# Designing a nanobody against MarR

The target is the multiple antibiotic resistance protein MarR: MKDLSKYVSVAHRRTQMFYTEHLEKLEITSGQFMYIVCICENAGQTQDELSQRLIIDKSTVAKVLSQLETKGFITKIINSNDRRAFNIFPTDKAMTIYPKILEIKDEWHHRLTENLSDIECDVFQKLMEKVMENSIKNCKKLV

The starting nanobody, numbered sequentially rather than by an antibody scheme: QVQLQESGGGLVQPGGSLRLSCAASGTTLSSRSLGWYRQAPGKERELVASISSNDELGYAESVEGRFTISRDNVKNTLYLQMNSLKPEDTAMYYCRDWYTNSWGQGTQVTVSS

Folding the sequences together gives this model.
Amino acid sequence: MKDLSKYVSVAHRRTQMFYTEHLEKLEITSGQFMYIVCICENAGQTQDELSQRLIIDKSTVAKVLSQLETKGFITKIINSNDRRAFNIFPTDKAMTIYPKILEIKDEWHHRLTENLSDIECDVFQKLMEKVMENSIKNCKKLV
Amino acid sequence: QVQLQESGGGLVQPGGSLRLSCAASGTTLSSRSLGWYRQAPGKERELVASISSNDELGYAESVEGRFTISRDNVKNTLYLQMNSLKPEDTAMYYCRDWYTNSWGQGTQVTVSS
């Protein structure tokens, strides 16, 4: 696997380019769509839970949530047990674009794997899951 | 055939109380993220109270200390106890289940002064 770092880097950059292009008409960036997906799938989660699920530091999560609130994608409500925390809910705007985001994701996954058989796709997904787990385990500086 | 049906609205004096109910059929409200919204004439719907899948409660600042959200899993019903009502609380009140992306048809609350 001589060029593993190149393959990962190129695939990642092309993924960002694809999402930037296809998400523009939805008024979200490639950096924001994973937040929308997570928030729509886990309505009512706290900011800390979101940070943990996305494996992103709290200050970055706070900045992106502020951007999403300004764009009308989320609503915050104060947590009654901890007034320094809030529960995060998707708006109708977010719920409307959520299935469109899933379609764009599925289209990209289809294009990335178009020359793979069903068996090859299944194996690839399992192998990539292990690679992801190893990357988190071996680079968890902010756990 | 998911249906959410609100009830318990009405006309009340300032300082009064009402309890809203949202009965569900075709789905269970157990372990759901649920909320109460309100919409005053000429305004957008606003989330005023929420209960998470883990039973964590949240309130809009305008209603905190006066409103209480609760869930009865046996009756499959969401409640909003509204105390110390103000004319500003006059609105159509809706329940929402984010899991099914469902809304009720609403119940009118009018606080006359």

All structures and effects described here come from computational prediction, and real binding may differ.

## CDR3 and target residues 89 to 95

The first variant changes binder Arg96 to Met, and predicted binding is reduced. Arg96 forms a salt bridge with target Asp92, which the uncharged methionine cannot reproduce. The variant has no reliable placement on the target, suggesting that this charge pair helps anchor CDR3.

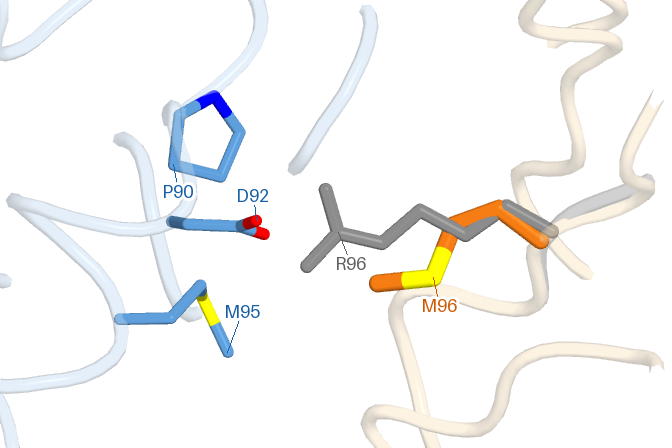
Arg96 to Met near Pro90, Asp92 and Met95, with the old side chain in gray, the new one in orange and target residues in blue. Dashes in these pictures mark polar contacts in a single prediction; a bond that most other predictions lack is treated as absent in the text.

Changing Trp98 to Phe, also in CDR3, reduces predicted binding. The tryptophan rests against target Ala43, Phe89 and Pro90, while the variant's position is uncertain. Phenylalanine is still aromatic, but its single ring probably covers too little of this nonpolar patch.

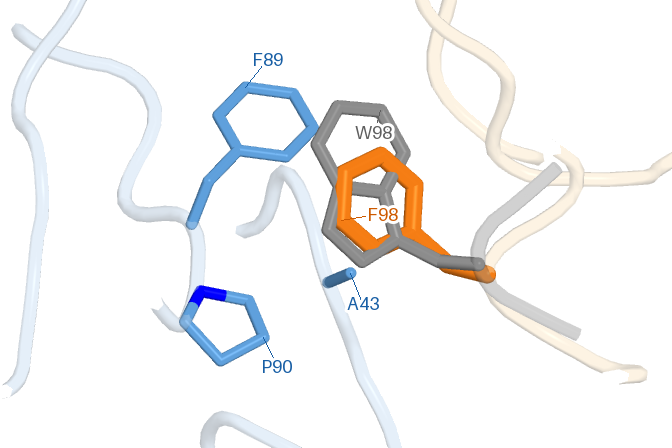
Trp98 to Phe, with target Ala43, Phe89 and Pro90.

With Trp98 to Met, predicted binding is again reduced, and no dependable binding geometry emerges. Methionine is hydrophobic but flexible, with no broad, flat face. Together, the two replacements suggest that the patch needs the size and shape of the indole ring. The starting design remains the parent.

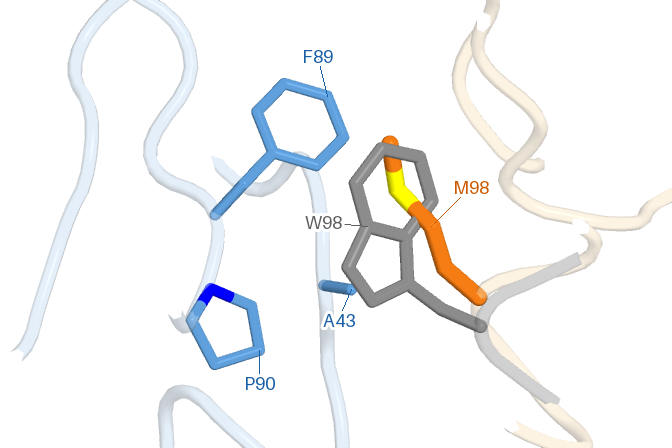
Trp98 to Met, laid onto the parent's pose, with target Ala43, Phe89 and Pro90.

## CDR1 and CDR2 against target Ala43 and the strands

Replacing Ser33 with Ala in CDR1 greatly improves predicted binding. The serine touches target Ala43 and hydrogen bonds to its backbone; alanine keeps the packing and gives up the bond. A plausible reading is that the bond does not repay the cost of stripping water from the hydroxyl, so a methyl group suits this spot better. This variant becomes the parent.

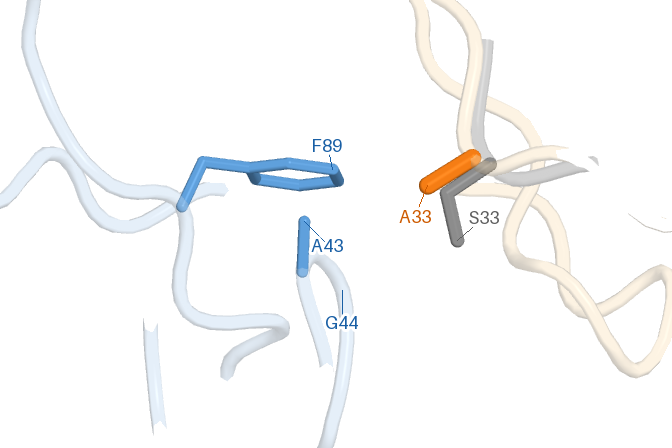
Ser33 to Ala, with target Ala43, Gly44 and Phe89.

Ser50 to Leu, in CDR2, sharply reduces predicted binding. The small serine lies against target Phe89, and with leucine the nanobody no longer docks convincingly. Although leucine is chemically a good partner for an aromatic ring, there is probably no room for it.

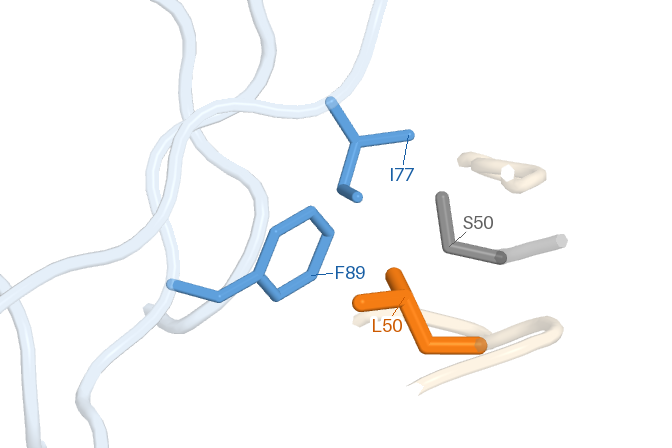
Ser50 to Leu, with target Ile77 and Phe89.

Predicted binding also falls steeply when binder Leu57 changes to Gly. Leu57 uses its main chain to hydrogen bond with target Ser80, including a backbone-to-backbone bond. Glycine has the same main-chain groups, yet the complex becomes uncertain. Its flexibility may make the bonding conformation harder to hold.

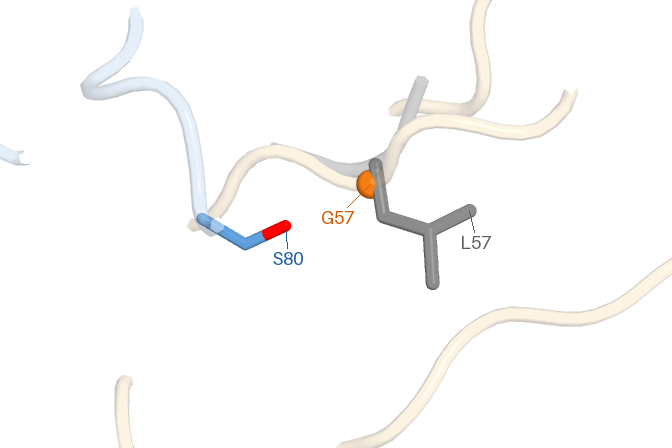
Leu57 to Gly, with target Ser80.

The next variant, Ser50 to Glu, shows a large reduction in predicted binding. The serine's contact with target Phe89 gives way to a poorly defined complex. Glutamate probably adds two problems: extra bulk, and a charge beside a nonpolar ring.

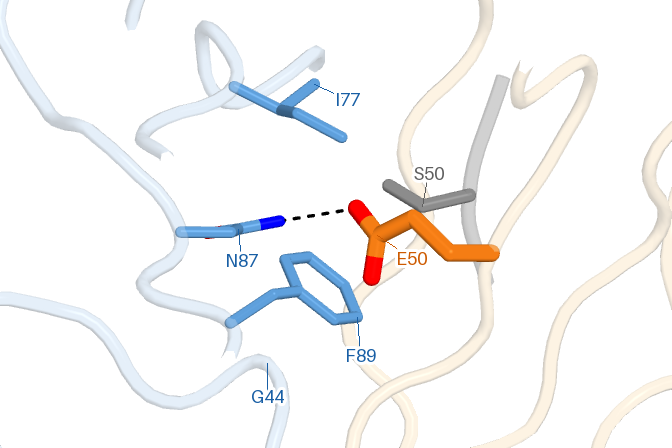
Ser50 to Glu, with target Gly44, Ile77, Asn87 and Phe89.

Changing Gly58 to Ala in CDR2 greatly reduces predicted binding. The glycine only grazes target Ile77, Ile78, Ser80 and Asn87, yet one added methyl group leaves the nanobody without a clear placement. Glycine may let the two chains approach closely, or allow a backbone shape that other residues disfavor.

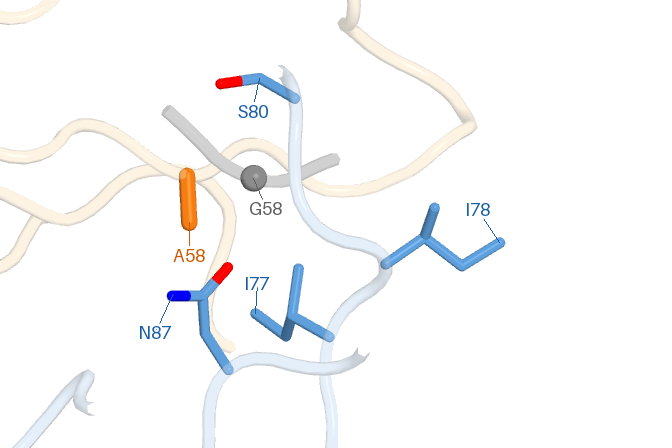
Gly58 to Ala, with target Ile77, Ile78, Ser80 and Asn87.

For Gly58 to Lys, predicted binding is likewise much reduced, with no trustworthy arrangement of the two proteins. Since both a small nonpolar side chain and a long charged one fare poorly, the likely problem is having any side chain here. A position with few contacts is not necessarily free to vary.

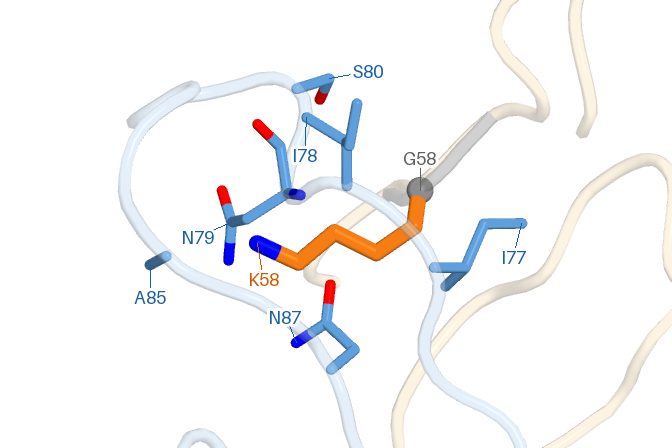
Gly58 to Lys, laid onto the parent's pose, with target residues including Ile77, Ile78, Ser80 and Asn87.

Binder Leu57 to Asp brings a large drop in predicted binding. The hydrogen bonds to target Ser80 can no longer be assigned, because the docking itself is uncertain. Aspartate is short, charged and poorly suited to extended backbone conformations, so it may unsettle this stretch of CDR2.

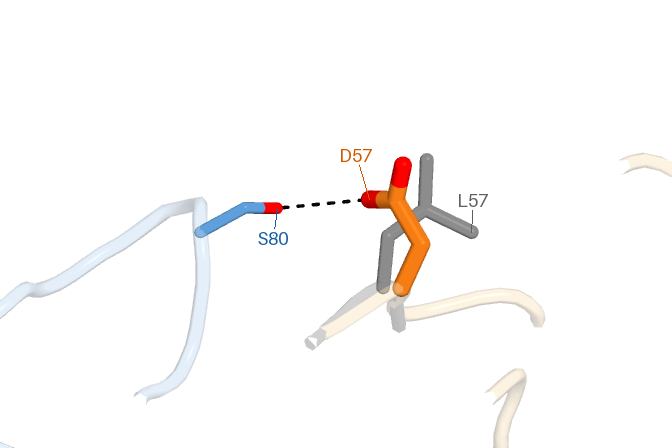
Leu57 to Asp, with target Ser80.

Leu57 to Asn reduces predicted binding too, though less severely. Both hydrogen bonds to target Ser80 persist, so the contacts do not explain the loss. Like aspartate, asparagine may support the local backbone shape less well than leucine.

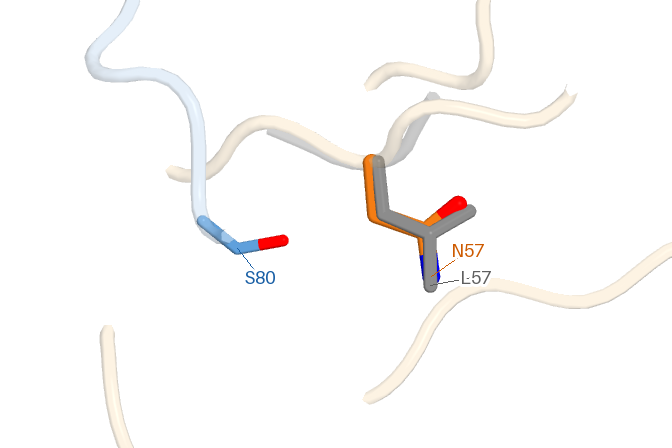
Leu57 to Asn, with target Ser80.

Back in CDR1, Ala33 to Val strongly reduces predicted binding. Alanine fits against target Ala43, whereas the valine variant finds no convincing fit. Its two extra methyl groups probably crowd the site, which seems to favor a side chain that is both nonpolar and very small. The parent still carries only Ser33 to Ala.

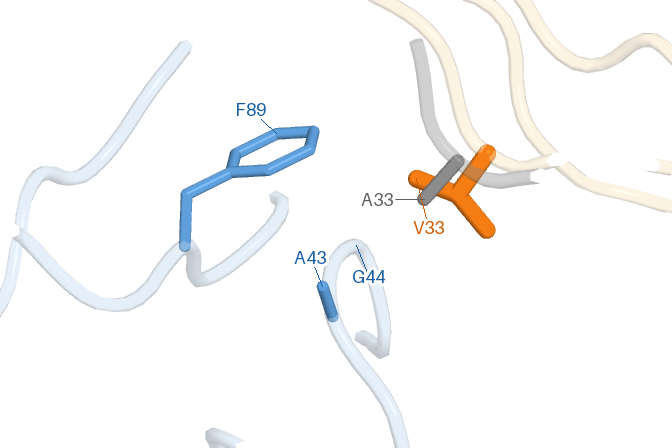
Ala33 to Val, with target Ala43, Gly44 and Phe89.

When binder Ser50 changes to Thr, predicted binding is improved. Threonine keeps the contact with target Phe89, and its extra methyl may fill space that leucine and glutamate would overfill. Elsewhere, binder Glu56 loses an unfavorable approach to the like-charged target Glu49, while binder Tyr59 loses its backbone hydrogen bond to Ile78 and its packing against Ser80. The gain may therefore owe something to this wider adjustment. Thr50 joins Ala33 in the parent.

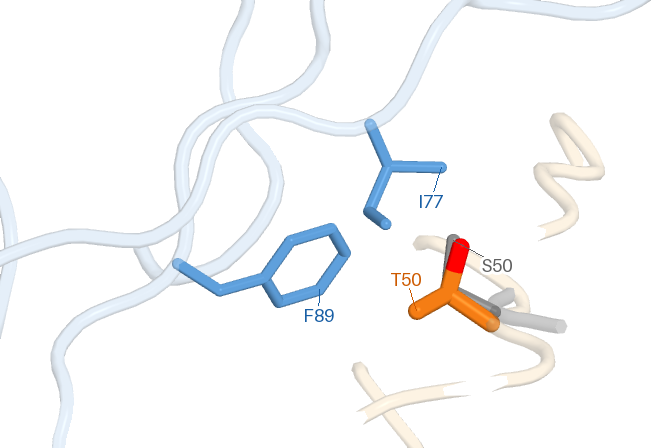
Ser50 to Thr, with target Ile77 and Phe89.

## CDR2 and the surrounding target loops

Tyr59 to Asp leaves predicted binding essentially unchanged. In the parent, the binder's tyrosine now only brushes target Ile77, Ile78 and Ser80. Aspartate restores the backbone bond to Ile78 and forms a salt bridge with target Arg83, and binder Thr50 gains contact with Ile77. However, binder Glu64 loses its own salt bridge to Arg83, so the gains and the loss may cancel. The replacement is not kept.

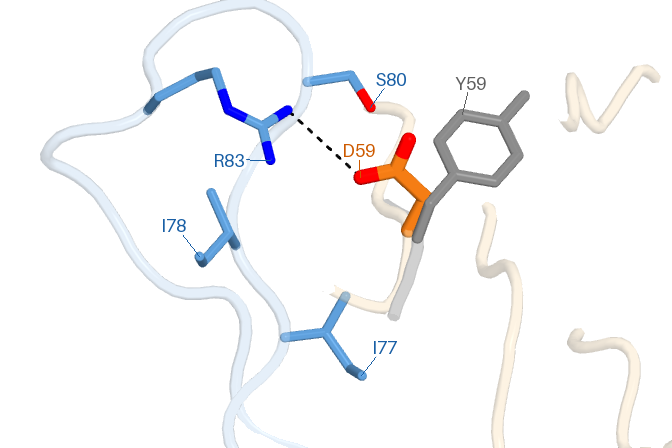
Tyr59 to Asp, with target Ile77, Ile78, Ser80 and Arg83.

Predicted binding is also about the same for binder Leu57 to Lys. The main chain keeps its bonds to target Ser80 and adds one to Asn81, without a clear benefit. Unlike glycine, aspartate and asparagine, lysine has a long hydrocarbon stem, which may support the backbone much as leucine does. The parent retains Leu57.

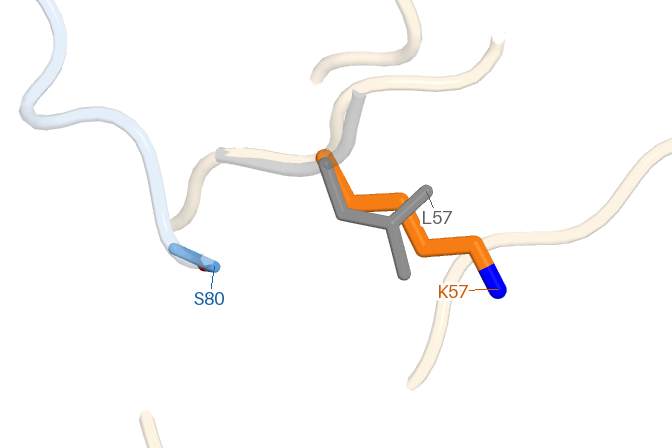
Leu57 to Lys, with target Ser80.

Trimming binder Tyr59 to Ala makes no real difference to predicted binding. Both residues make only glancing contact with target Ile77, Ile78 and Ser80. The aromatic ring apparently contributes little in this parent, which stays as it is.

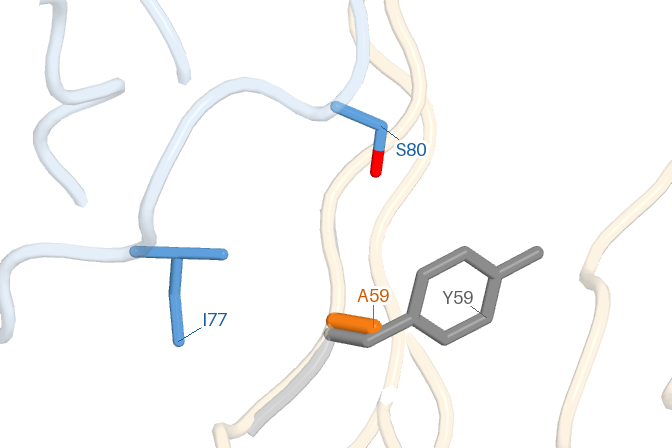
Tyr59 to Ala, with target Ile77 and Ser80.

With binder Asn54 changed to Thr, predicted binding is effectively unchanged. Asparagine just reaches target Glu49, and threonine makes no consistent contact with the target. The position seems peripheral, and the replacement is not carried forward.

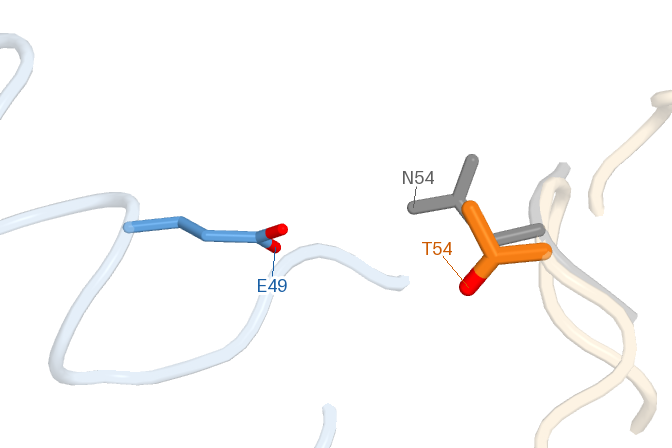
Asn54 to Thr, with target Glu49.

Replacing binder Ser52 with Thr improves predicted binding. Serine only skims target Gly44, whereas threonine packs against both Gly44 and Asn87. Binder Glu56 loses a hydrogen bond to Asn87, but the closer fit from the added methyl appears to outweigh that loss. This variant becomes the parent.

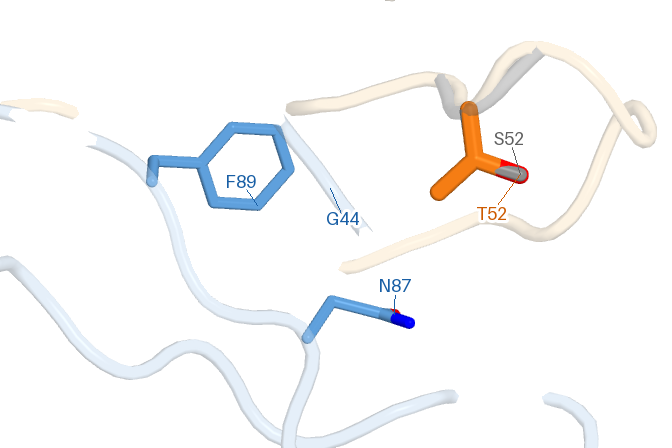
Ser52 to Thr, with target Gly44, Asn87 and Phe89.

## The whole interface

The best design combines Ser33 to Ala, Ser50 to Thr and Ser52 to Thr. Its predicted binding is greatly improved over the starting nanobody, and its interface is modelled with confidence.

The final sequence: QVQLQESGGGLVQPGGSLRLSCAASGTTLSSRALGWYRQAPGKERELVATITSNDELGYAESVEGRFTISRDNVKNTLYLQMNSLKPEDTAMYYCRDWYTNSWGQGTQVTVSS

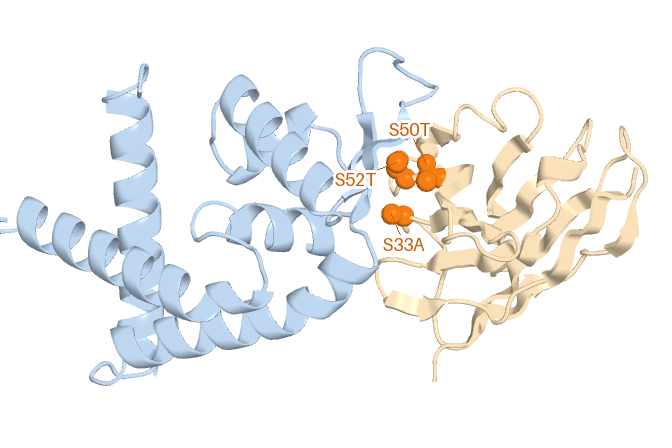
The final complex, with the target in pale blue, the binder in pale orange and the side chains that differ from the start as orange spheres.

The predictions favor a close fit around target Ala43, Gly44 and Phe89. On the binder, this means a large aromatic Trp98, a tiny nonpolar Ala33, and compact threonines at positions 50 and 52. Binder Arg96 supplies the positive charge for target Asp92. Along CDR2, Gly58 is best left without a side chain, and position 57 bonds to target Ser80 through its backbone, with leucine or lysine serving about equally. Binder positions 54 and 59 tolerate the replacements tried.

Other contacts are present but were not tested by replacement: binder Leu47 against target Thr75, Ile77 and Phe89, Glu56 with Asn79 and Asn81, Glu64 with Arg83, and Asn101 with Met95.

The predictions disfavor shrinking Trp98, removing the charge at 96, adding bulk beyond alanine at 33 or threonine at 50, and placing glycine, aspartate or asparagine at 57. Overall, they favor adjusting small side chains by about one atom to match the target's surface, even at the cost of a hydrogen bond.